Biochemist: Which surface of the target does this nanobody cover? The target is an AlpA family phage regulatory protein from Thiothrix, and residues are numbered sequentially along each chain, not by an antibody scheme.

The target sequence is: MTEVTQQTRAQRQAERLHFNKIAAENFPQVGNVRANQSAAYLGLGLSTFWLYVEQGRIKRPIKYGVRVSVWDAVYIHQLRETGIPPAPKKTAGEAA

The starting nanobody is: EVQLVESGGGVVQPGGSLRLSCAASGFTFSTSEMYWYRQAAGIERELIASIDPLGDADYVDSVKGRFTISRDNSENTMYLQMNSLRAEDTGLYYCAAEVKLGSGYSQDYWGQGTLVTVSS

The predicted pose of the binder on its target:
Amino acid sequence: MTEVTQQTRAQRQAERLHFNKIAAENFPQVGNVRANQSAAYLGLGLSTFWLYVEQGRIKRPIKYGVRVSVWDAVYIHQLRETGIPPAPKKTAGEAA
Amino acid sequence: EVQLVESGGGVVQPGGSLRLSCAASGFTFSTSEMYWYRQAAGIERELIASIDPLGDADYVDSVKGRFTISRDNSENTMYLQMNSLRAEDTGLYYCAAEVKLGSGYSQDYWGQGTLVTVSS
Repeated sequence: MTEVTQQTRAQRQAERLHFNKIAAENFPQVGNVRANQSAAYLGLGLSTFWLYVEQGRIKRPIKYGVRVSVWDAVYIHQLRETGIPPAPKKTAGEAA
Repeated sequence: EVQLVESGGGVVQPGGSLRLSCAASGFTFSTSEMYWYRQAAGIERELIASIDPLGDADYVDSVKGRFTISRDNSENTMYLQMNSLRAEDTGLYYCAAEVKLGSGYSQDYWGQGTLVTVSS
């Protein structure tokens, strides 16, 4: 069995652009979306999406049901249209 | 290749404490939502705690204030600190992960469970 184990930089970029196009074409207009859907729609890797949530640049999820973290699709759509804001100014020491 | 291995179960008196661990491998732990479930004899398996990639936790009412879920993304390990244990907490405790697969799919994976017995 022979497997192709090496991708070029161009191949990796093309795959990301293809995946992002599919995600944008299938993103719901309303309702709840998951982290991986939202990241793809925004053109972010999943780890970067969660970093932005940690930084407060993207809202923390709603816990929908006992097992599911979701965002409002309208909110994620608005982020794409208006840009993801910078992290809020931190008020150090007051959140004790 | 996905593996979840629980440890830390045992026999403890009411009011006692145990700390469970779940060692994870074979997937990207740091972006996966993680869960603890338990199953008492004759009862359906029950979600008791969840933790997202940022460490934000949620609990069912029966354990809130007594149990604390946590994770260490650098060690690929999730924990459950169980305090003020009661007989009703006796059961098999399972670690679970929602693992993101390609194409937007995810799939649940389960450990084998670790037994917790609370008895006088």

Structural biologist: It covers a helical patch carrying the target's L46, W50 and V53, along with nearby loop and strand residues, including the basic R34, R60, K63 and R67. The nanobody's CDR1 and CDR2 loops lie against the helical patch, while CDR3 reaches L46, R34 and R67. All structures and binding changes here come from computational prediction, with nothing measured at the bench.

Biochemist: What happens with P53F, in the binder's CDR2?

Structural biologist: Predicted binding is reduced. The proline rests against the target's W50, but with phenylalanine there the complex cannot be modelled reliably. Proline is compact and restrains the backbone, so a large ring may crowd W50 or alter the loop's shape. The starting design remains the parent sequence.

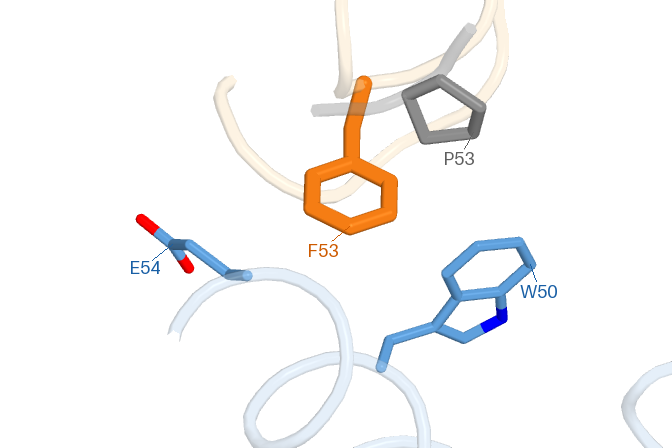
P53F beside target W50 and E54, with the old side chain in gray, the new one in orange and target residues in blue. Throughout, dashed lines are the polar contacts of just the one model drawn; some don't hold up in repeat predictions, and the text doesn't count them.

Biochemist: And L54I, at the neighboring position?

Structural biologist: This variant scores above the parent sequence and replaces it. Leucine packs against the target's W50, V53 and E54. Isoleucine keeps those contacts and also reaches target R60, while binder D52 now leans on W50. Moving the branch closer to the backbone seems to give a better fit to this helix at the same size.

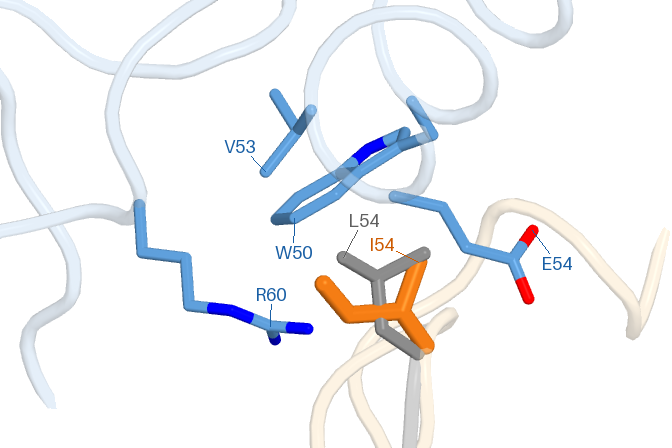
L54I with target residues W50, V53, E54 and R60.

Biochemist: What does I54S do at that same site?

Structural biologist: It is strongly disfavored by the calculation. Isoleucine covers the target's W50 and V53 and touches E54 and R60, whereas the serine variant has no dependable placement on the target. A small hydroxyl-bearing side chain probably cannot supply the nonpolar surface this patch needs.

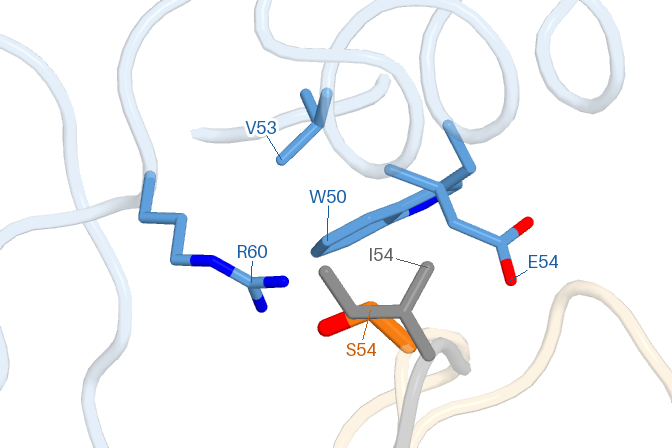
I54S shown against the target's W50, V53, E54 and R60.

Biochemist: How about I54V?

Structural biologist: Valine is predicted to bind worse, so I54 stays. The modelled arrangement is too uncertain to say which of isoleucine's contacts survive. Valine has the same branching but one carbon fewer. Taken with leucine and serine, that suggests the patch around target W50 and V53 needs reach and shape as well as hydrophobicity.

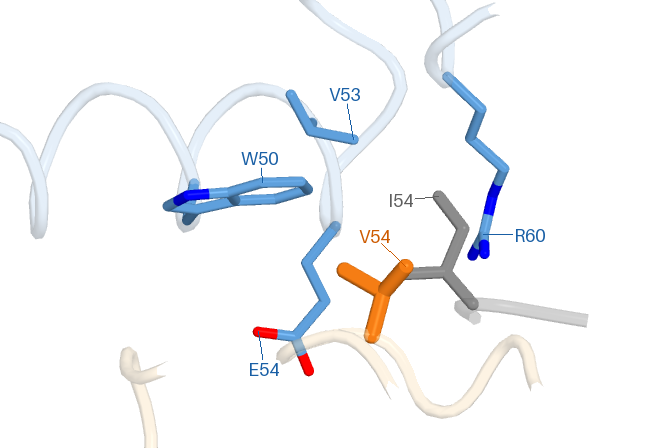
I54V near W50, V53, E54 and R60 of the target.

Biochemist: Turning to CDR1, how does E33T fare?

Structural biologist: It scores below the parent sequence. Binder E33, which hydrogen-bonds to target S69 in the starting design, now only grazes the target's R34, W50, R67 and S69. Threonine yields no trustworthy complex. Such light contacts do not explain the loss, though a shorter side chain may leave space unfilled.

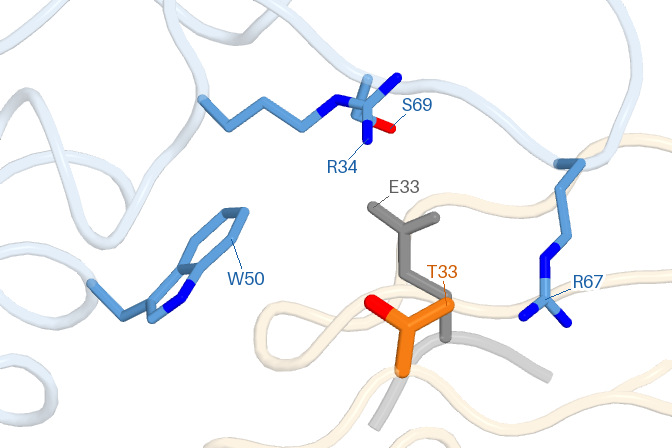
E33T among target residues R34, W50, R67 and S69.

Biochemist: And E33Y?

Structural biologist: Predicted binding is reduced here too, and the parent sequence keeps its glutamate. Tyrosine puts a bulky ring and a hydroxyl where E33 brushes the target, but the prediction does not settle on a binding mode, so I cannot assign it contacts or a clear cause.

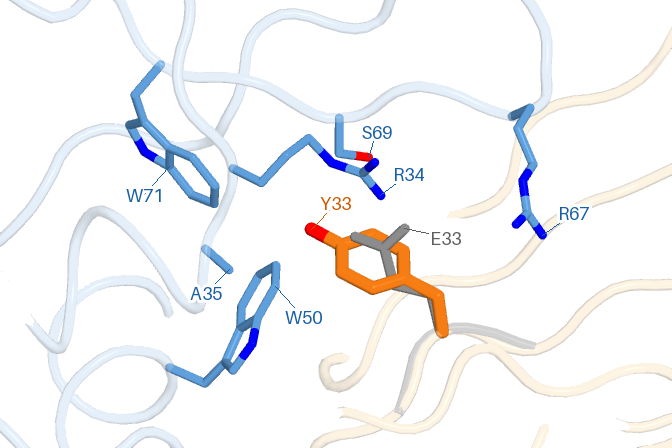
E33Y with the target's R34, A35, W50, R67, S69 and W71.

Biochemist: What about K100M, in CDR3?

Structural biologist: Predicted binding is improved, and the mutation is carried forward. Lysine lies against the target's N36 and L46, but holds its positive charge close to target R34. Methionine preserves the packing with a similarly long, flexible chain that is neutral, so relief of repulsion is the likely benefit. Elsewhere, a hydrogen bond to target R67 shifts from binder Y35 to the framework residue Y37.

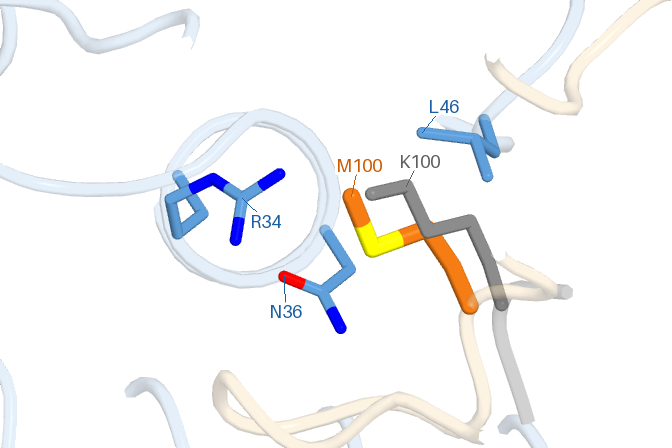
K100M alongside target R34, N36 and L46.

Biochemist: How does M100H compare with that?

Structural biologist: The calculation disfavors it, so methionine is retained. Histidine still touches target L46 but gives up the packing on N36, and the backbone hydrogen bond between binder Y105 and N36 disappears too. A rigid, polar ring may follow this surface less well than a flexible chain.

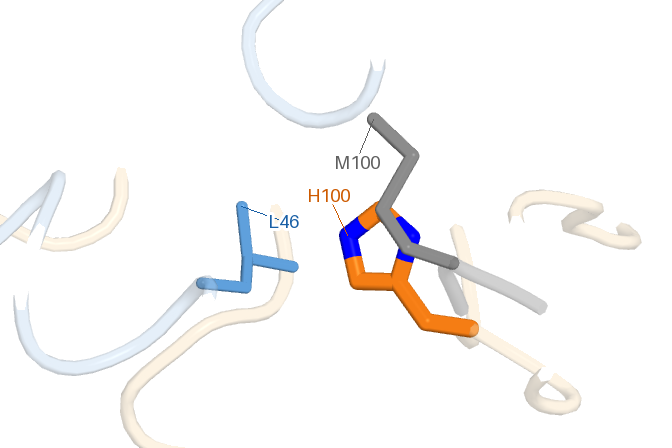
M100H next to the target's L46.

Biochemist: Further along CDR3, what does Y105G do?

Structural biologist: This variant is predicted to bind better and becomes the parent sequence. Tyrosine's hydrogen bond to target N36 goes through the backbone, so glycine keeps it. In addition, binder L101 gains a backbone hydrogen bond to N36, and binder E98 gains a salt bridge to target R67. Losing the ring, or gaining glycine's flexibility, may let the loop settle more closely.

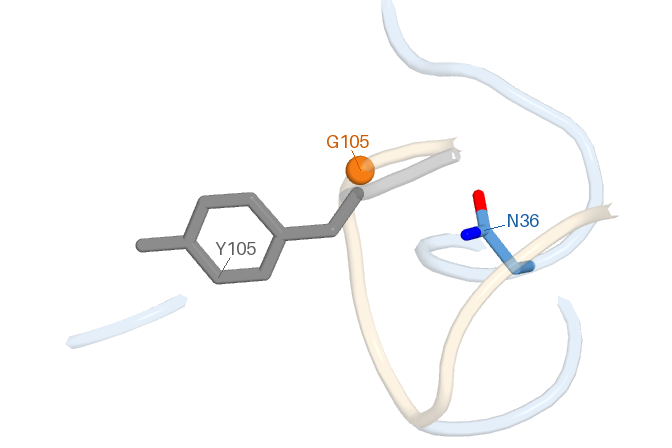
Y105G with target residue N36.

Biochemist: And L101F, in the same loop?

Structural biologist: Predicted binding is essentially unchanged, and leucine stays. Either residue makes the backbone hydrogen bond to target N36, which may be why the side chain matters little. Binder M100 trades its contact with target L46 for one with A35, and the salt bridge from E98 to target R67 is lost, with no clear net effect.

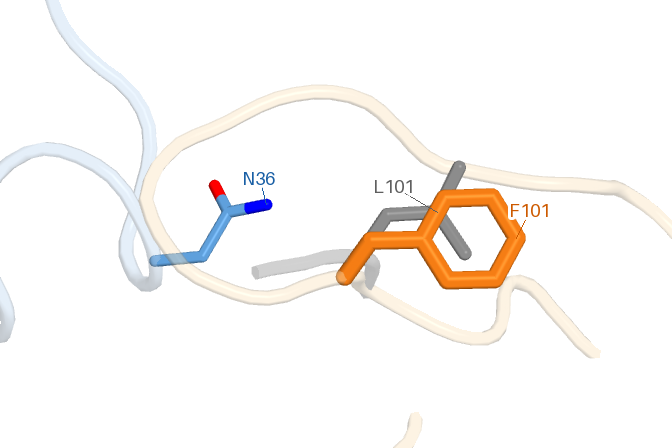
L101F beside N36 of the target.

Biochemist: Back in CDR1, what is the result of E33F?

Structural biologist: It is favored by the calculation and joins the parent sequence. Glutamate at this stage hydrogen-bonds to target S69, while phenylalanine packs against both S69 and W50. Binder D58 also gains a salt bridge to target K63, although E98 loses its bridge to R67. A nonpolar ring against the tryptophan is plausibly worth more than the polar bond it replaces.

That does not mean any aromatic will do. Tyrosine's hydroxyl may be hard to accommodate, but E33Y also sits in a sequence without M100 and G105, so the comparison cannot separate the hydroxyl from the background.

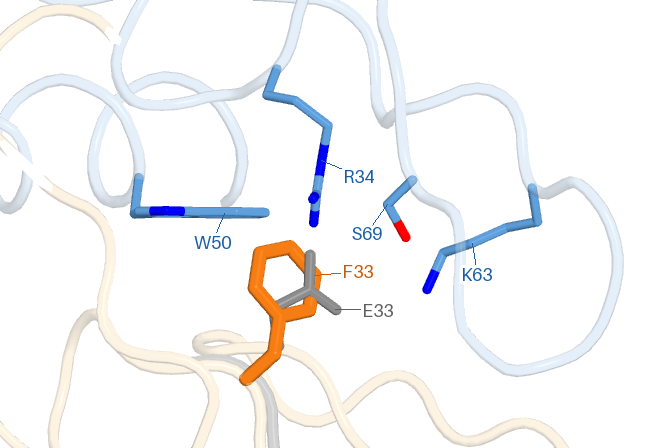
E33F with target R34, W50, K63 and S69.

Biochemist: What comes of E98Q, in CDR3?

Structural biologist: It scores far below the parent sequence. Glutamate forms a salt bridge with target R34, whereas glutamine makes only glancing contact with R34 and R67. A new backbone hydrogen bond from binder G104 to target N36 does not compensate. Since the two side chains are nearly the same size, the negative charge is very likely what counts.

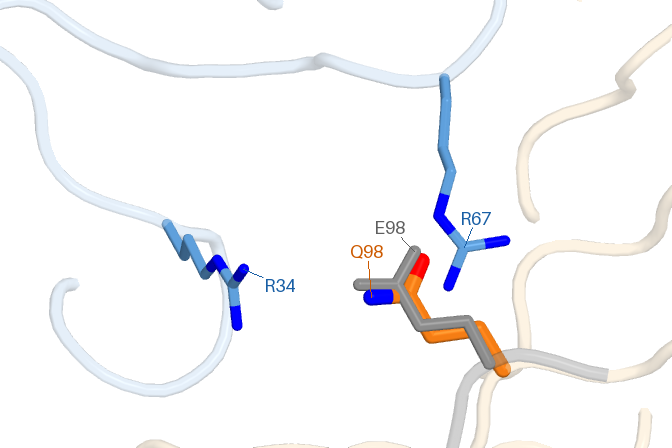
E98Q with the target arginines R34 and R67.

Biochemist: What about P53I, in CDR2?

Structural biologist: Predicted binding is greatly reduced. Proline sits against target W50, and with isoleucine no convincing complex emerges. Hydrophobicity alone appears insufficient here, perhaps because proline also shapes the turn that presents binder D52 and I54 to the same tryptophan.

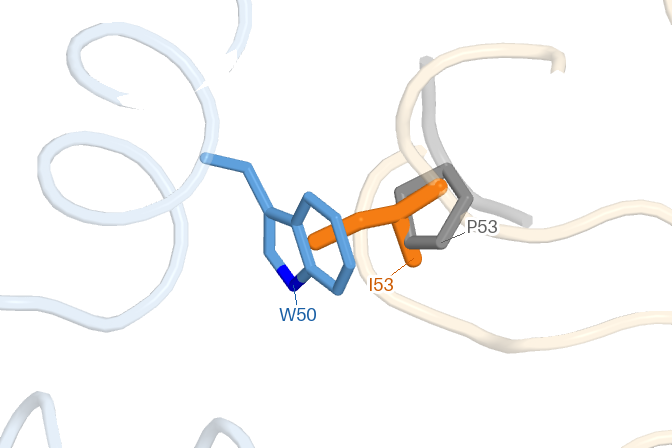
P53I next to target W50.

Biochemist: And P53F, now on the current parent sequence?

Structural biologist: It is predicted to bind much worse. Once again, a complex with proline against target W50 gives way to an uncertain one. The mutations adopted in the meantime do not seem to make this position any more tolerant of phenylalanine.

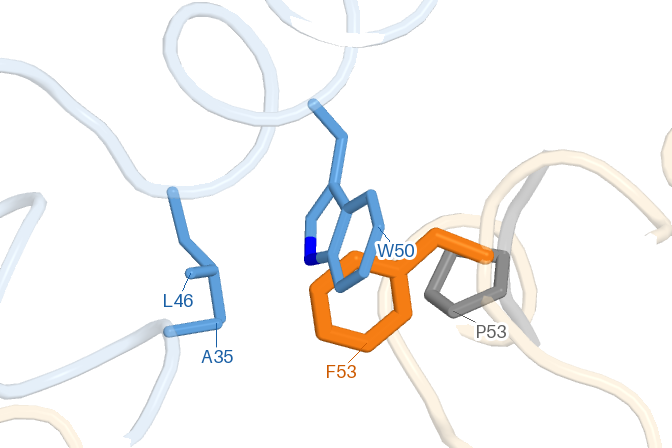
P53F shown with the target's A35, L46 and W50.

Biochemist: How does P53W do?

Structural biologist: The calculation heavily disfavors it, and proline stays. No reliable contacts can be assigned in place of the packing on target W50. Phenylalanine, isoleucine and tryptophan all add bulk and all remove proline's backbone restraint, so either effect could be responsible.

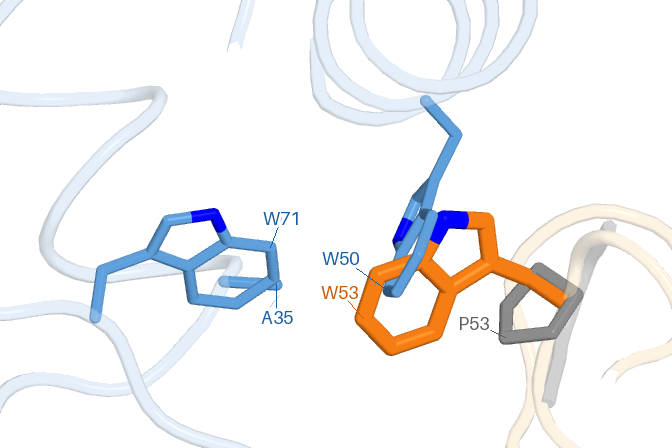
P53W near target residues A35, W50 and W71.

Biochemist: What does G104H do in CDR3?

Structural biologist: It scores about level with the parent sequence and is not adopted. Glycine only skims the target's N36 and Q37, while histidine lies against Q37 and hydrogen-bonds to it. Binder E98 regains its salt bridge to target R67, but M100 loses contact with target R34. The new interactions may just offset that loss and the cost of removing water from polar groups.

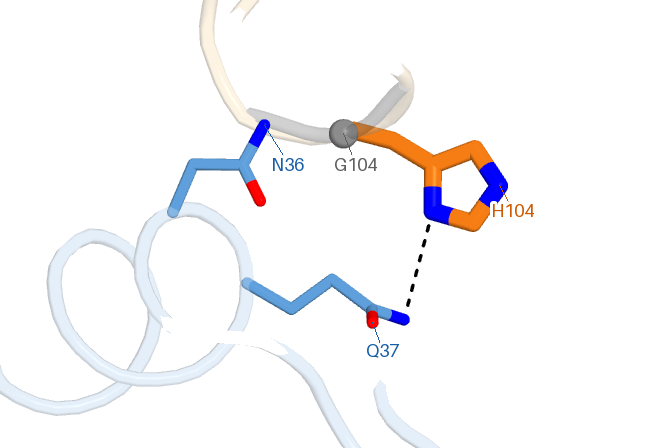
G104H with N36 and Q37 of the target.

Biochemist: And D108Y, also in CDR3?

Structural biologist: Predicted binding is reduced, so aspartate is kept. It forms a salt bridge with target R67. Tyrosine still hydrogen-bonds to that arginine and packs against it, but the charge pairing is gone, as is the hydrogen bond from binder Y37 to R67. The arginine seems better served by an acidic partner here.

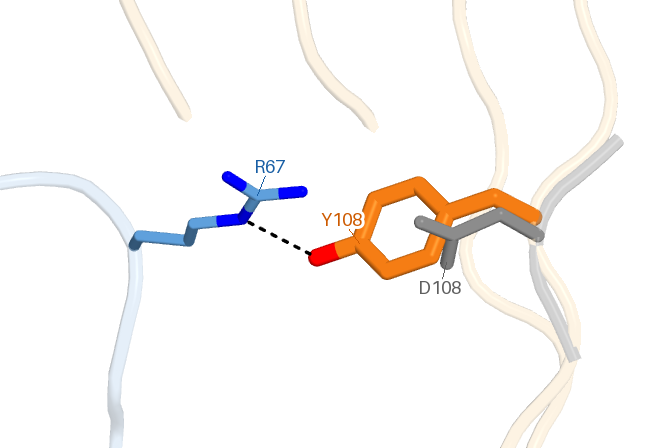
D108Y beside the target's R67.

Biochemist: Which design comes out best overall?

Structural biologist: The one carrying E33F, L54I, K100M and Y105G. It is predicted to bind far better than the starting nanobody, and its interface is modelled with confidence.

Its sequence is: EVQLVESGGGVVQPGGSLRLSCAASGFTFSTSFMYWYRQAAGIERELIASIDPIGDADYVDSVKGRFTISRDNSENTMYLQMNSLRAEDTGLYYCAAEVMLGSGGSQDYWGQGTLVTVSS

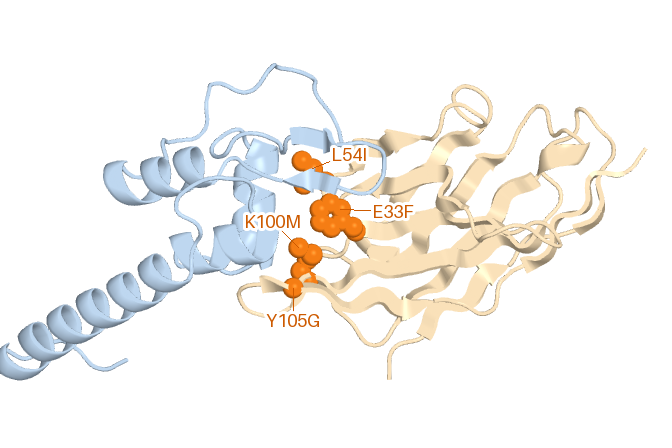
The whole final complex, with the target in pale blue, the binder in pale orange and the side chains that differ from the start as orange spheres.

Biochemist: So what does this target want from a binder?

Structural biologist: The predictions favor closely fitted nonpolar side chains around the target's W50: phenylalanine at binder position 33, proline at 53 and isoleucine at 54. Around that core they favor acids facing the target's basic residues, notably E98 against R34 and D108 against R67. Binder D52 and D58 also pair with target K63, D56 pairs with R60, and Y35 and Y37 hydrogen-bond to R67, though no variant tests those positions. In CDR3, the preference is for a neutral, flexible methionine at 100, against target N36 and L46, and glycine at 105, with the loop's backbone bonding to N36.

Larger side chains at binder positions 101 and 104 bring no predicted gain. The calculations argue against replacing P53 with something bulky, shortening I54, putting lysine or histidine at 100, or removing the charge at 98 or 108. They also disfavor threonine and tyrosine at 33, at least alongside the original CDR3.